R81 is a positively charged residue on a helix of the target, a metal-dependent phosphohydrolase, and the starting binder met it in three ways. Binder D37 formed a salt bridge with it, F52 packed against it, and the backbone of G54 hydrogen-bonded to it. Around R81 lay more positive charge (K74, K96, R103 and K142), a greasy patch at F77 and V78, and a loop carrying the acidic D72. The binder was a 93-residue miniprotein that met this surface mostly with its strands. All binding outcomes in this document are computational predictions, not measurements, and the structures are computed too.

Target sequence: MPIIDDIFDTFRRNGDALYDGGEVVTQSQHALQAAYFSEQQGNSDVLIAAALLHDYGHVMDKFGDSAESDIDGKHEFVGARFLEHHFVRAVTEPCKLHVAAKRYLCVTEADYFATLSPVSVRSLKLQGGPFTQAQAHAFEQKENYADAVQVRRYDERAKDPFIVTPDFEHFRPCLEAGLRSTA

Starting binder, the first parent sequence: MSLKEMVKELAKEGLKIARANMPEGYSERILKLGNLDLELLIEPPIIKMFFFVGTDYLIVRYDEETKEIKVEGDKAFKELLKELKEDFKEIMQ

The predicted pose of the binder on its target:
């Protein structure tokens, strides 16, 4: 369980920063709200864990020297790579794919783009915009694509400064259920 | 082979694959050399390469239209960033 303690400590240290681009919640509030929405929908422990951790790449401690800070893709790819050392794919793949799920929904659901916040529209452009139909079909072949779509929906909703959520310790059993067996 | 040389070798292979797979975009290909992994993301005119040694990372963003290269990395890659940025100018050409 040291990894779960480390993750909660990371949120304590770094999670009070405002969620990116002028949203009205902190990184910790965003994570807790996404997990709460996943739990309220009756999802499995691992999908609740995926929702909690989906933006972990935004709160991770960085090595102190970054030559370039505007490269998109860092939070979901680097975050998922870290999580893959500790959690099963059912947790880590929805985290890795949640940005791709936004691009997917923009091409497969006619009204989805109109539901995006201004921040999400701006980041969508930097992330490559809506998928083509070929890219959407390829995305659908990924084992965990449907879970990534669900995490993306919670990600977009998790911007409410007034909602009351459980604390991080409430979600510890979900994270424990998602831990890898190690040799 | 040094970490720098492994990065250069995988970058050359990855670039060849990225250009052969345009215009579709391609984000799931993993190439390996020793303990170095490369994951490609192709979003024309942008090519992104995510290199990993364990959880240490190097991200390279190349714009084929403007020829701009951006590089970010931590830990195992930190001291190599300036040299690699120059090497990538040659490789991506």
């Amino acid at each position: 369980m040291p990894i779960i303690d480390d993750i909660f400590d990371t949120f304590r240290r770094n999670g009070d920063a405002l969620y990116d681009g002028g949203e009205v919640v902190t990184q910790s509030q965003h994570a807790l709200q996404a997990a709460y929405f996943s739990e309220q929908q009756g999802n499995s422990d691992v999908l609740i864990a995926a929702a909690l951790l989906h933006d972990y790449g935004h709160v991770m401690d960085k090595f102190g020297d970054s030559a370039e800070s505007d490269i998109d893709g860092k939070h979901e790819f680097v975050g998922a790579r870290f999580l893959e050392h500790h959690f099963v794919r059912a947790v880590t793949e929805p985290c890795k794919l949640h940005v791709a799920a936004k691009r997917y929904l923009c091409v497969t659901e006619a009204d989805y783009f109109a539901t995006l916040s201004p921040v999400s529209v701006r980041s969508l452009k930097l992330q490559g915009g809506p998928f083509t139909q070929a890219q959407a079909h390829a995305f659908e072949q990924k084992e965990n694509y449907a879970d990534a779509v669900q995490v993306r929906r919670y990600d977009e909703r998790a911007k409410d400064p007034f909602i009351v959520t459980p604390d991080f310790e409430h979600f510890r059993p979900c994270l424990e259920a998602g831990l890898r067996s190690t040799a | 082979m040094s970490l720098k040389e492994m990065v250069k070798e995988l970058a050359k292979e990855g670039l060849k694959i990225a250009r052969a797979n345009m215009p579709e975009g391609y984000s799931e290909r993993i190439l390996k050399l020793g303990n170095l992994d490369l994951e490609l993301l192709i979003e024309p005119p942008i090519i992104k390469m995510f290199f990993f040694v364990g959880t240490d990372y190097l991200i390279v963003r190349y714009d084929e239209e403007t020829k701009e290269i951006k590089v970010e990395g931590d830990k195992a890659f930190k001291e190599l960033l300036k040299e690699l940025k120059e090497d990538f100018k040659e490789i991506m050409q």

## Trial 1: E28→D and F52→Y

Both swaps fell on strands. E28 held a salt bridge with the target's K142, while F52 packed on V78 and R81.

The pair's modelled consequence for complex formation with the target was a gain, so both swaps were carried forward. D28 kept the salt bridge with K142. Y52 kept its packing and added a hydrogen bond to the backbone of F77. Tyrosine's hydroxyl, which phenylalanine lacks, may have helped, though the trial did not separate the two swaps.

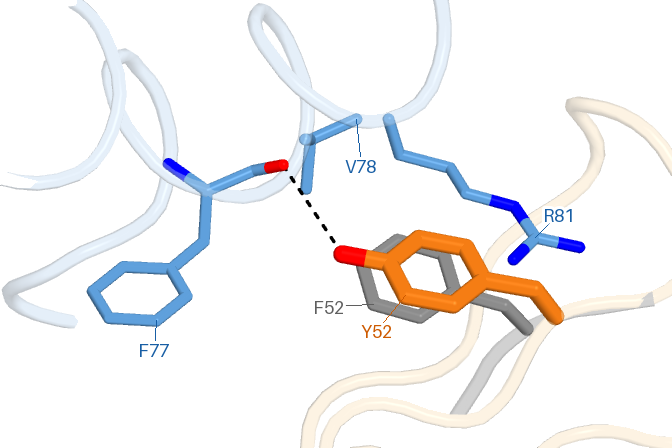
Close-up of F52→Y near the target's F77, V78 and R81, with the old side chain gray, the new one orange and the target's residues blue. Each close-up shows one of several predicted models, with close polar atoms joined by dashes; a bond that most other predictions lack is treated as absent in the text.

## Trial 2: E43→A and K48→Y

E43, on strand 2, formed a salt bridge with the target's R103. K48, on strand 3, did the same with D72 and also packed on it.

With these swaps, binding was expected to fall far below that of the parent sequence, which stayed as it was. The model could not settle on a dependable placement, so no new contacts can be read. Each swap removed a charge that had faced its opposite on the target, a likely handicap, but the two losses cannot be told apart.

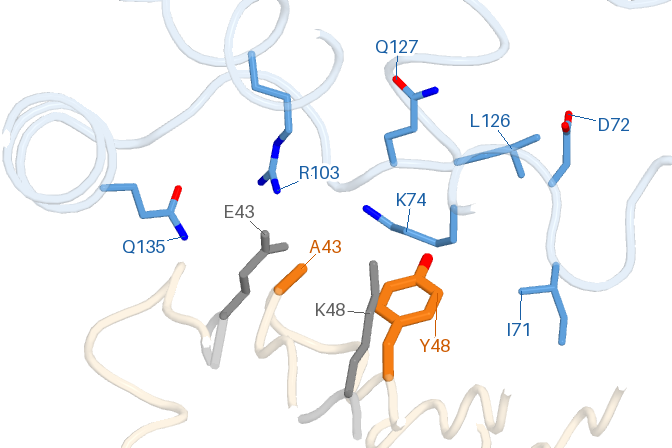
Close-up of K48→Y and E43→A with the target's I71, D72, K74, R103, L126, Q127 and Q135.

## Trial 3: E43→W and Y57→V

E43 again started from its salt bridge with R103. Y57, on strand 4, packed on the target's F63, K74 and V78 and hydrogen-bonded to K74.

Introduced together, the swaps gave a predicted affinity that was severely compromised, and the parent sequence was kept. W43 did find packing, on A100, R103 and F131, but V57 only grazed V78. Elsewhere, binder Y26 lost its packing on F131 and Q135, and Y52 lost V78. Valine is smaller than tyrosine and has no hydroxyl, which may explain the contacts missing around position 57.

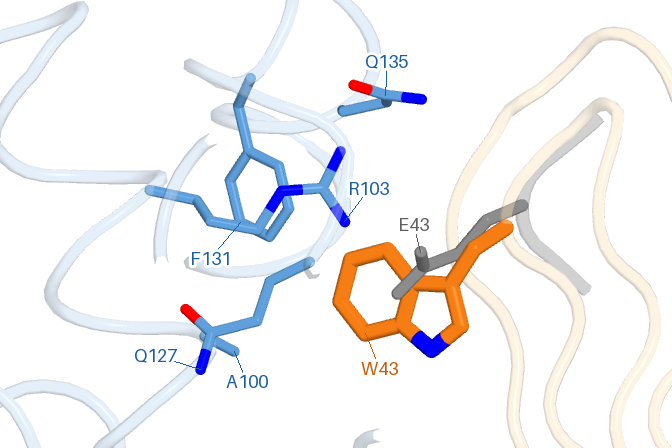
Close-up of E43→W with the target's A100, R103, Q127, F131 and Q135.

## Trial 4: F50→Q and Y52→R

These neighbors sat on strand 3. F50 packed on the target's G73 and F77; Y52 packed on V78 and R81 and hydrogen-bonded to the backbone of F77.

Binding was examined for the double variant, and the predicted result was a large loss relative to the parent sequence, which was retained. No trustworthy pose emerged. Arginine at 52 would have brought a positive charge toward the target's own R81, a plausible source of repulsion, though the swap at 50 may have contributed.

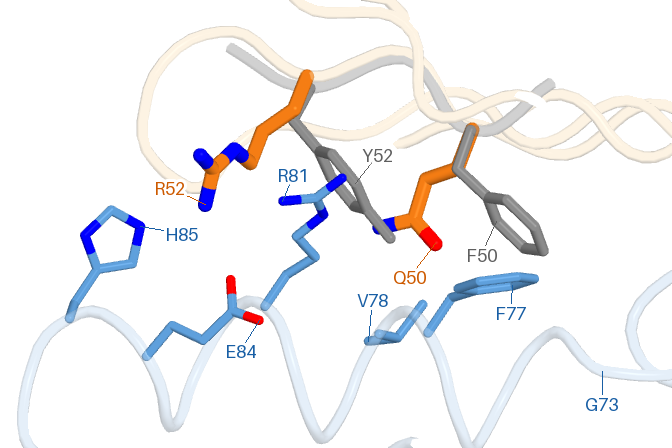
Close-up of Y52→R and F50→Q with the target's G73, F77, V78, R81, E84 and H85.

## Trial 5: K48→A and E72→I

K48 held its salt bridge with the target's D72. E72, on strand 5, formed a salt bridge with K74, packed on it, and hydrogen-bonded to S69.

The modelled consequence for complex formation was a large loss, and neither swap was kept. The variant's position on the target was too uncertain to interpret. Alanine and isoleucine are both uncharged, so neither could replace the salt bridge that had been there, which probably hurt.

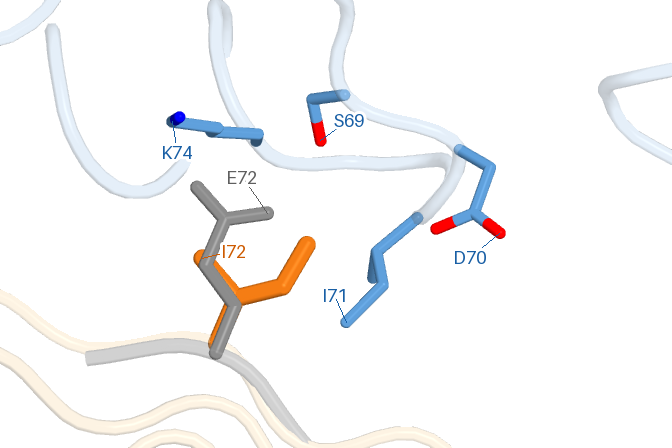
Close-up of E72→I, laid onto the earlier design's pose, with the target's S69, D70, I71 and K74.

## Trial 6: Y26→W and I30→Y

Y26, in a loop, packed on the target's F131, Q135, F139 and K142. I30, on strand 1, had no steady contact with the target.

With both swaps in place, binding was expected to increase relative to the parent sequence, and the pair was carried forward. W26 kept all four neighbors and added A100, while Y30 came only lightly against K96 and K142. Tryptophan's larger aromatic surface may account for the broader packing, but the share owed to each swap is unknown.

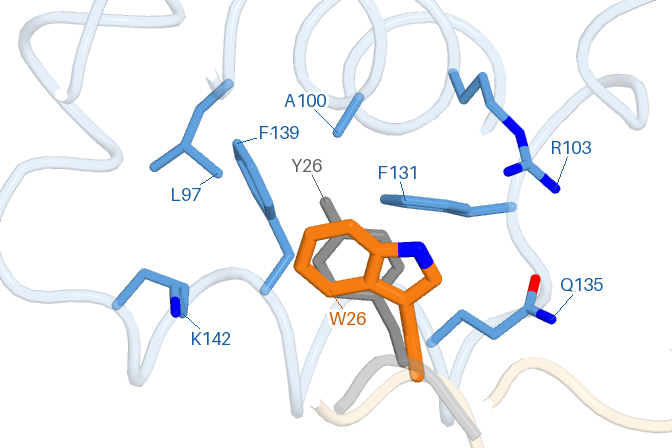
Close-up of Y26→W with the target's L97, A100, R103, F131, Q135, F139 and K142.

## Trial 7: E43→K and V71→F

E43 still paired with the target's R103. Binder V71, on strand 5, made only slight contact with the target's I71.

Introduced into the binder, the swaps gave a predicted affinity that was badly compromised, so the parent sequence stood. No reliable arrangement was found. Lysine at 43 would have set a positive charge against the positive R103, which probably hurt; the contribution of F71 remains open.

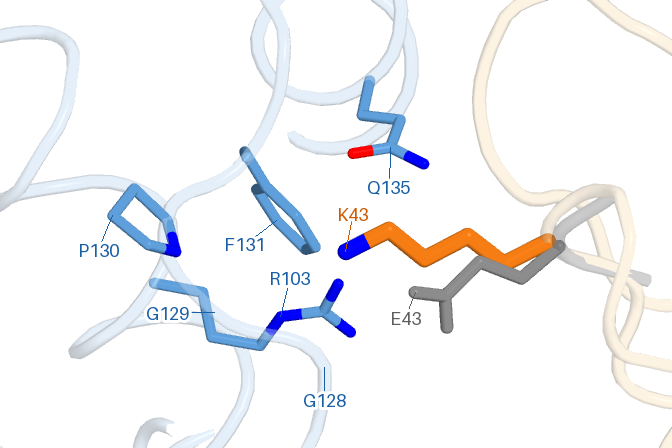
Close-up of E43→K, laid onto the earlier design's pose, with the target's R103, G128, G129, P130, F131 and Q135.

## Trial 8: G25→P and T55→I

Both residues lay in loops. G25 was only just in reach of the target's Q135, and T55 packed on F82.

Binding was examined for this pair, and the predicted result was a gain over the parent sequence; both swaps were kept. P25 packed on A134 and Q135 and made a backbone hydrogen bond to Q135. I55 packed on K62 as well as F82. Nearby, W26 reached A138, E43 hydrogen-bonded to Q135 and D56 formed a salt bridge with K62, while I59 lost V78. The added nonpolar bulk of the two new side chains may have favored the extra packing.

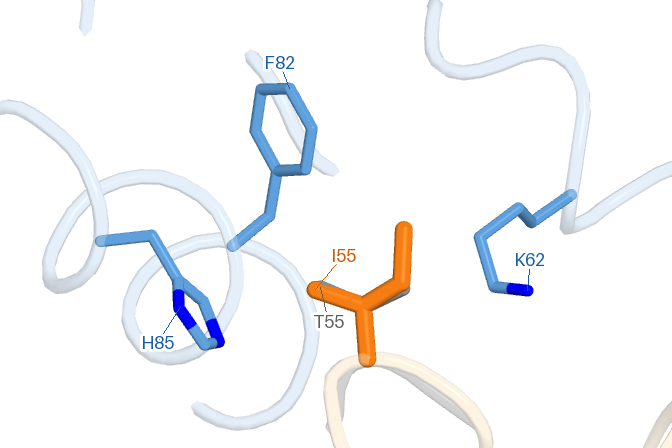
Close-up of T55→I with the target's K62, F82 and H85.

## Trial 9: K70→L and E72→P

Both swaps were on strand 5. K70 packed on the target's D70 and I71, and E72 held K74 and S69 as before.

The modelled consequence for complex formation was a large loss, and the parent sequence was unchanged. L70 and P72 both packed on I71, but the links to K74 and S69 were gone. Binder D74 exchanged its salt bridge with K62 for packing on F63, and K48 and G54 each lost a hydrogen bond. Uncharged proline could not pair with K74, which may be part of the reason.

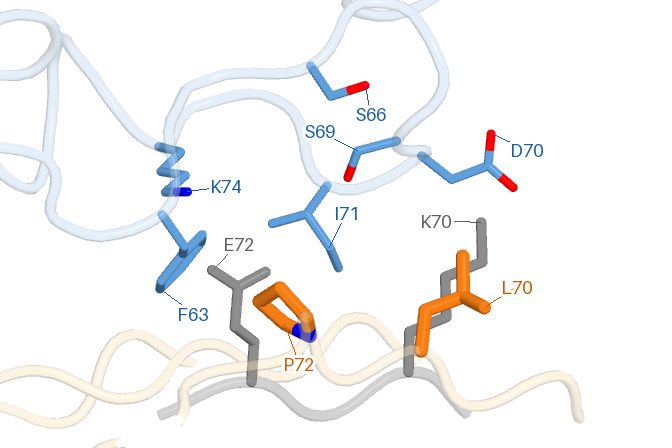
Close-up of E72→P and K70→L with the target's F63, S66, S69, D70, I71 and K74.

## Trial 10: E43→Q and Y57→F

Both replacements were close in shape to the residues they replaced. E43 formed a salt bridge with the target's R103 and a hydrogen bond with Q135. Y57 packed on F63, K74 and V78 and hydrogen-bonded to S66 and K74.

With the two swaps, binding was expected to drop far below that of the parent sequence, which was kept. The pose shifted: Q43 only brushed R103, F57 kept just V78, and W26 lost Q135 and A138. Glutamine has no charge and phenylalanine no hydroxyl, so lost polar pairing is a likely factor.

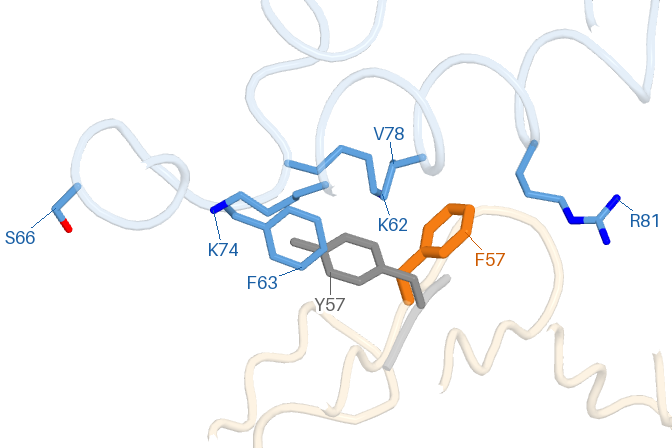
Close-up of Y57→F with the target's K62, F63, S66, K74, V78 and R81.

## Trial 11: Y52→I and K75→R

Y52 packed on the target's V78 and R81 and hydrogen-bonded to the backbone of F77. K75, in a loop, lay at the edge of contact with K62.

Introduced together, the swaps gave a predicted affinity that was about conserved, and the parent sequence was not replaced. I52 kept its packing but lost the hydrogen bond; R75 formed a salt bridge with D61. D28 gained a salt bridge with K96, while D37 lost its own with R81. Gains and losses may simply have offset each other.

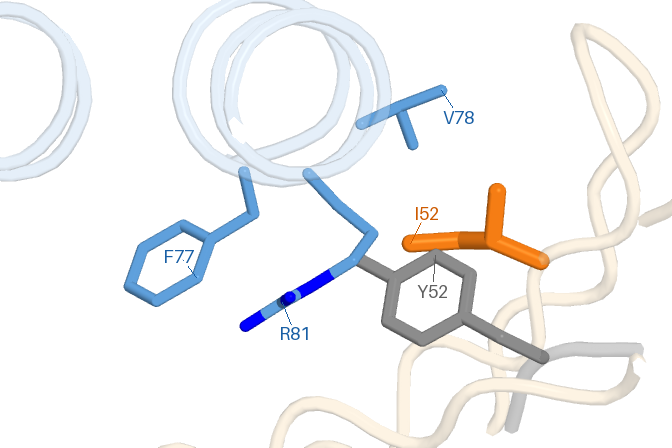
Close-up of Y52→I with the target's F77, V78 and R81.

## Trial 12: K70→R and D74→K

K70 packed on the target's D70 and I71. Binder D74, in a loop, formed a salt bridge with K62.

Binding was examined for the pair, and the predicted result was near parity with the parent sequence, which remained in place. R70 still packed on I71 and hydrogen-bonded to the backbone of D70. K74 on the binder only skimmed D61 and D65, and the salt bridge between D56 and K62 was lost. Arginine's retained positive charge suits the acidic D70, which may have helped to balance those losses.

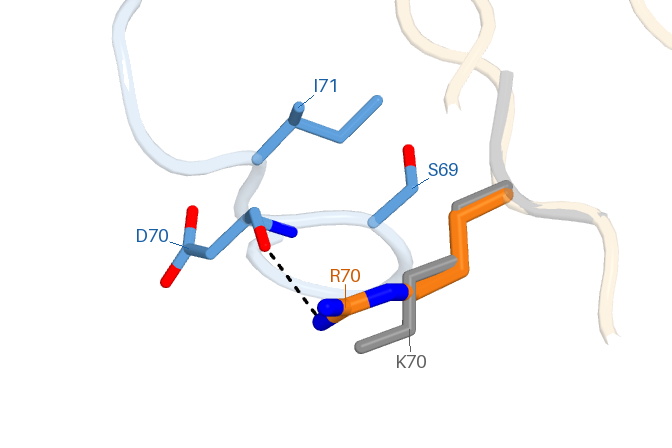
Close-up of K70→R with the target's S69, D70 and I71.

## Trial 13: D28→H and L41→F

D28 held its salt bridge with the target's K142. L41, on strand 2, packed on F77.

The modelled consequence for complex formation was a plain loss, and the swaps were dropped. H28 kept a hydrogen bond to K142, but F41 had no steady contact. W26 also lost A100, and E39 lost F77. Histidine lacks aspartate's negative charge, so it was probably a poorer partner for K142.

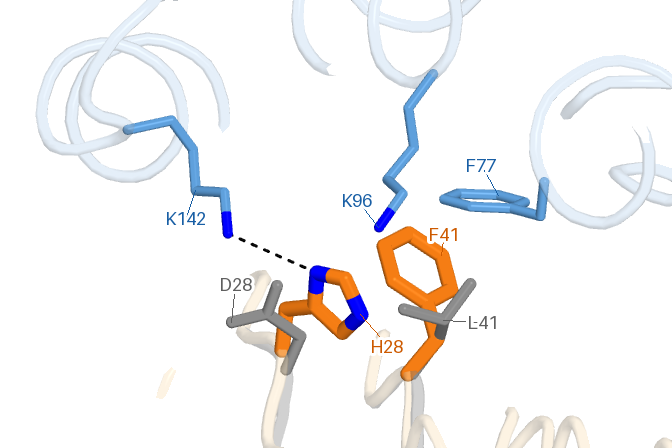
Close-up of D28→H and L41→F with the target's F77, K96 and K142.

## Trial 14: D28→P and E72→S

D28 paired with the target's K142, and E72 with K74 and S69.

With both swaps, binding was expected to decrease greatly relative to the parent sequence, which was retained. The model offered no placement worth reading. Each swap took a negative charge away from a target lysine, a likely but unseparated cause.

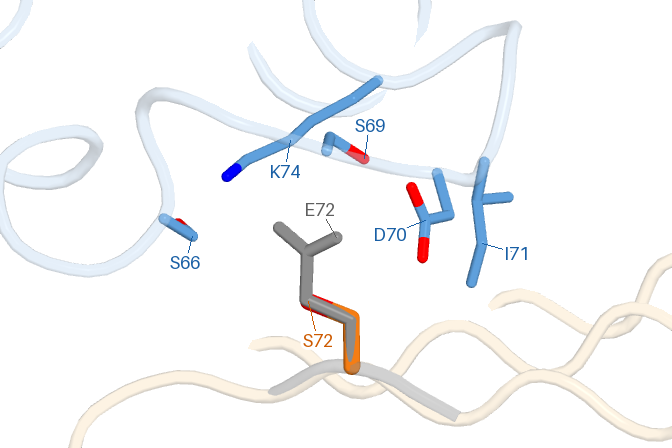
Close-up of E72→S, laid onto the earlier design's pose, with the target's S66, S69, D70, I71 and K74.

## Trial 15: D37→W and L41→I

D37 formed its salt bridge with the target's R81, and L41 packed on F77.

Introduced into the binder, the swaps gave a predicted affinity that was severely compromised, so the parent sequence stayed. Again the pose was unresolved. Tryptophan's bulk may have fitted poorly beside R81; losing the salt bridge alone explains less, since trial 11 lost it at no predicted cost.

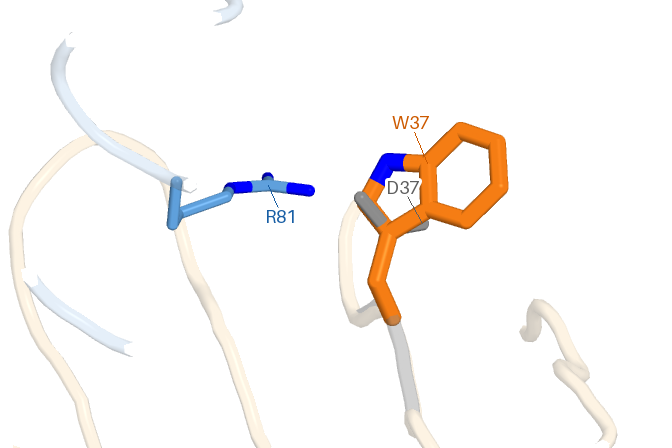
Close-up of D37→W, laid onto the earlier design's pose, with the target's R81.

## The best design and its lessons

The overall best was the parent sequence left by trial 8, carrying G25→P, Y26→W, E28→D, I30→Y, F52→Y and T55→I. Its predicted binding was far better than the starting design's.

Final binder: MSLKEMVKELAKEGLKIARANMPEPWSDRYLKLGNLDLELLIEPPIIKMFFYVGIDYLIVRYDEETKEIKVEGDKAFKELLKELKEDFKEIMQ

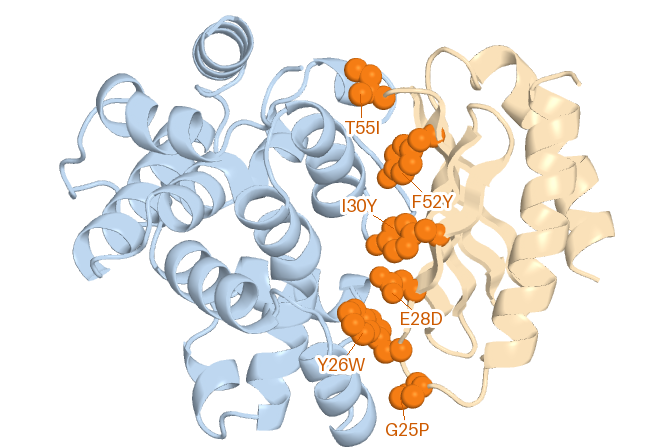
The whole final complex, with the target pale blue, the binder pale orange and the side chains that differ from the start shown as orange spheres.

This target wants a binder whose charges mirror its own. The predictions favor acids at 43, facing R103, and at 72, facing K74: every replacement tried there came with a large predicted loss, though always beside a second swap. An acid also looks best at 28, facing K142, where aspartate was accepted while histidine and proline each came with a predicted loss, again in company. Lysine at 48, opposite D72, deserves the same caution, since both trials that replaced it failed in the model. At 70, arginine was tolerated, while leucine was tested only alongside a proline at 72.

Between the charges, the site favors greasy and aromatic surface. A large aromatic at 26 and nonpolar side chains at 25 and 55 accompanied predicted gains. Tyrosine at 57 combines packing with hydrogen bonding, and neither valine nor phenylalanine stood in for it, although E43 changed both times. Position 52 accepted tyrosine or isoleucine, so its hydrogen bond may be optional, but arginine there is best avoided. F50 and L41 are safest left alone, on thinner evidence. Above all, the predictions advise against placing positive charge near R81 or R103, or giving up the acids that face R103 and K74.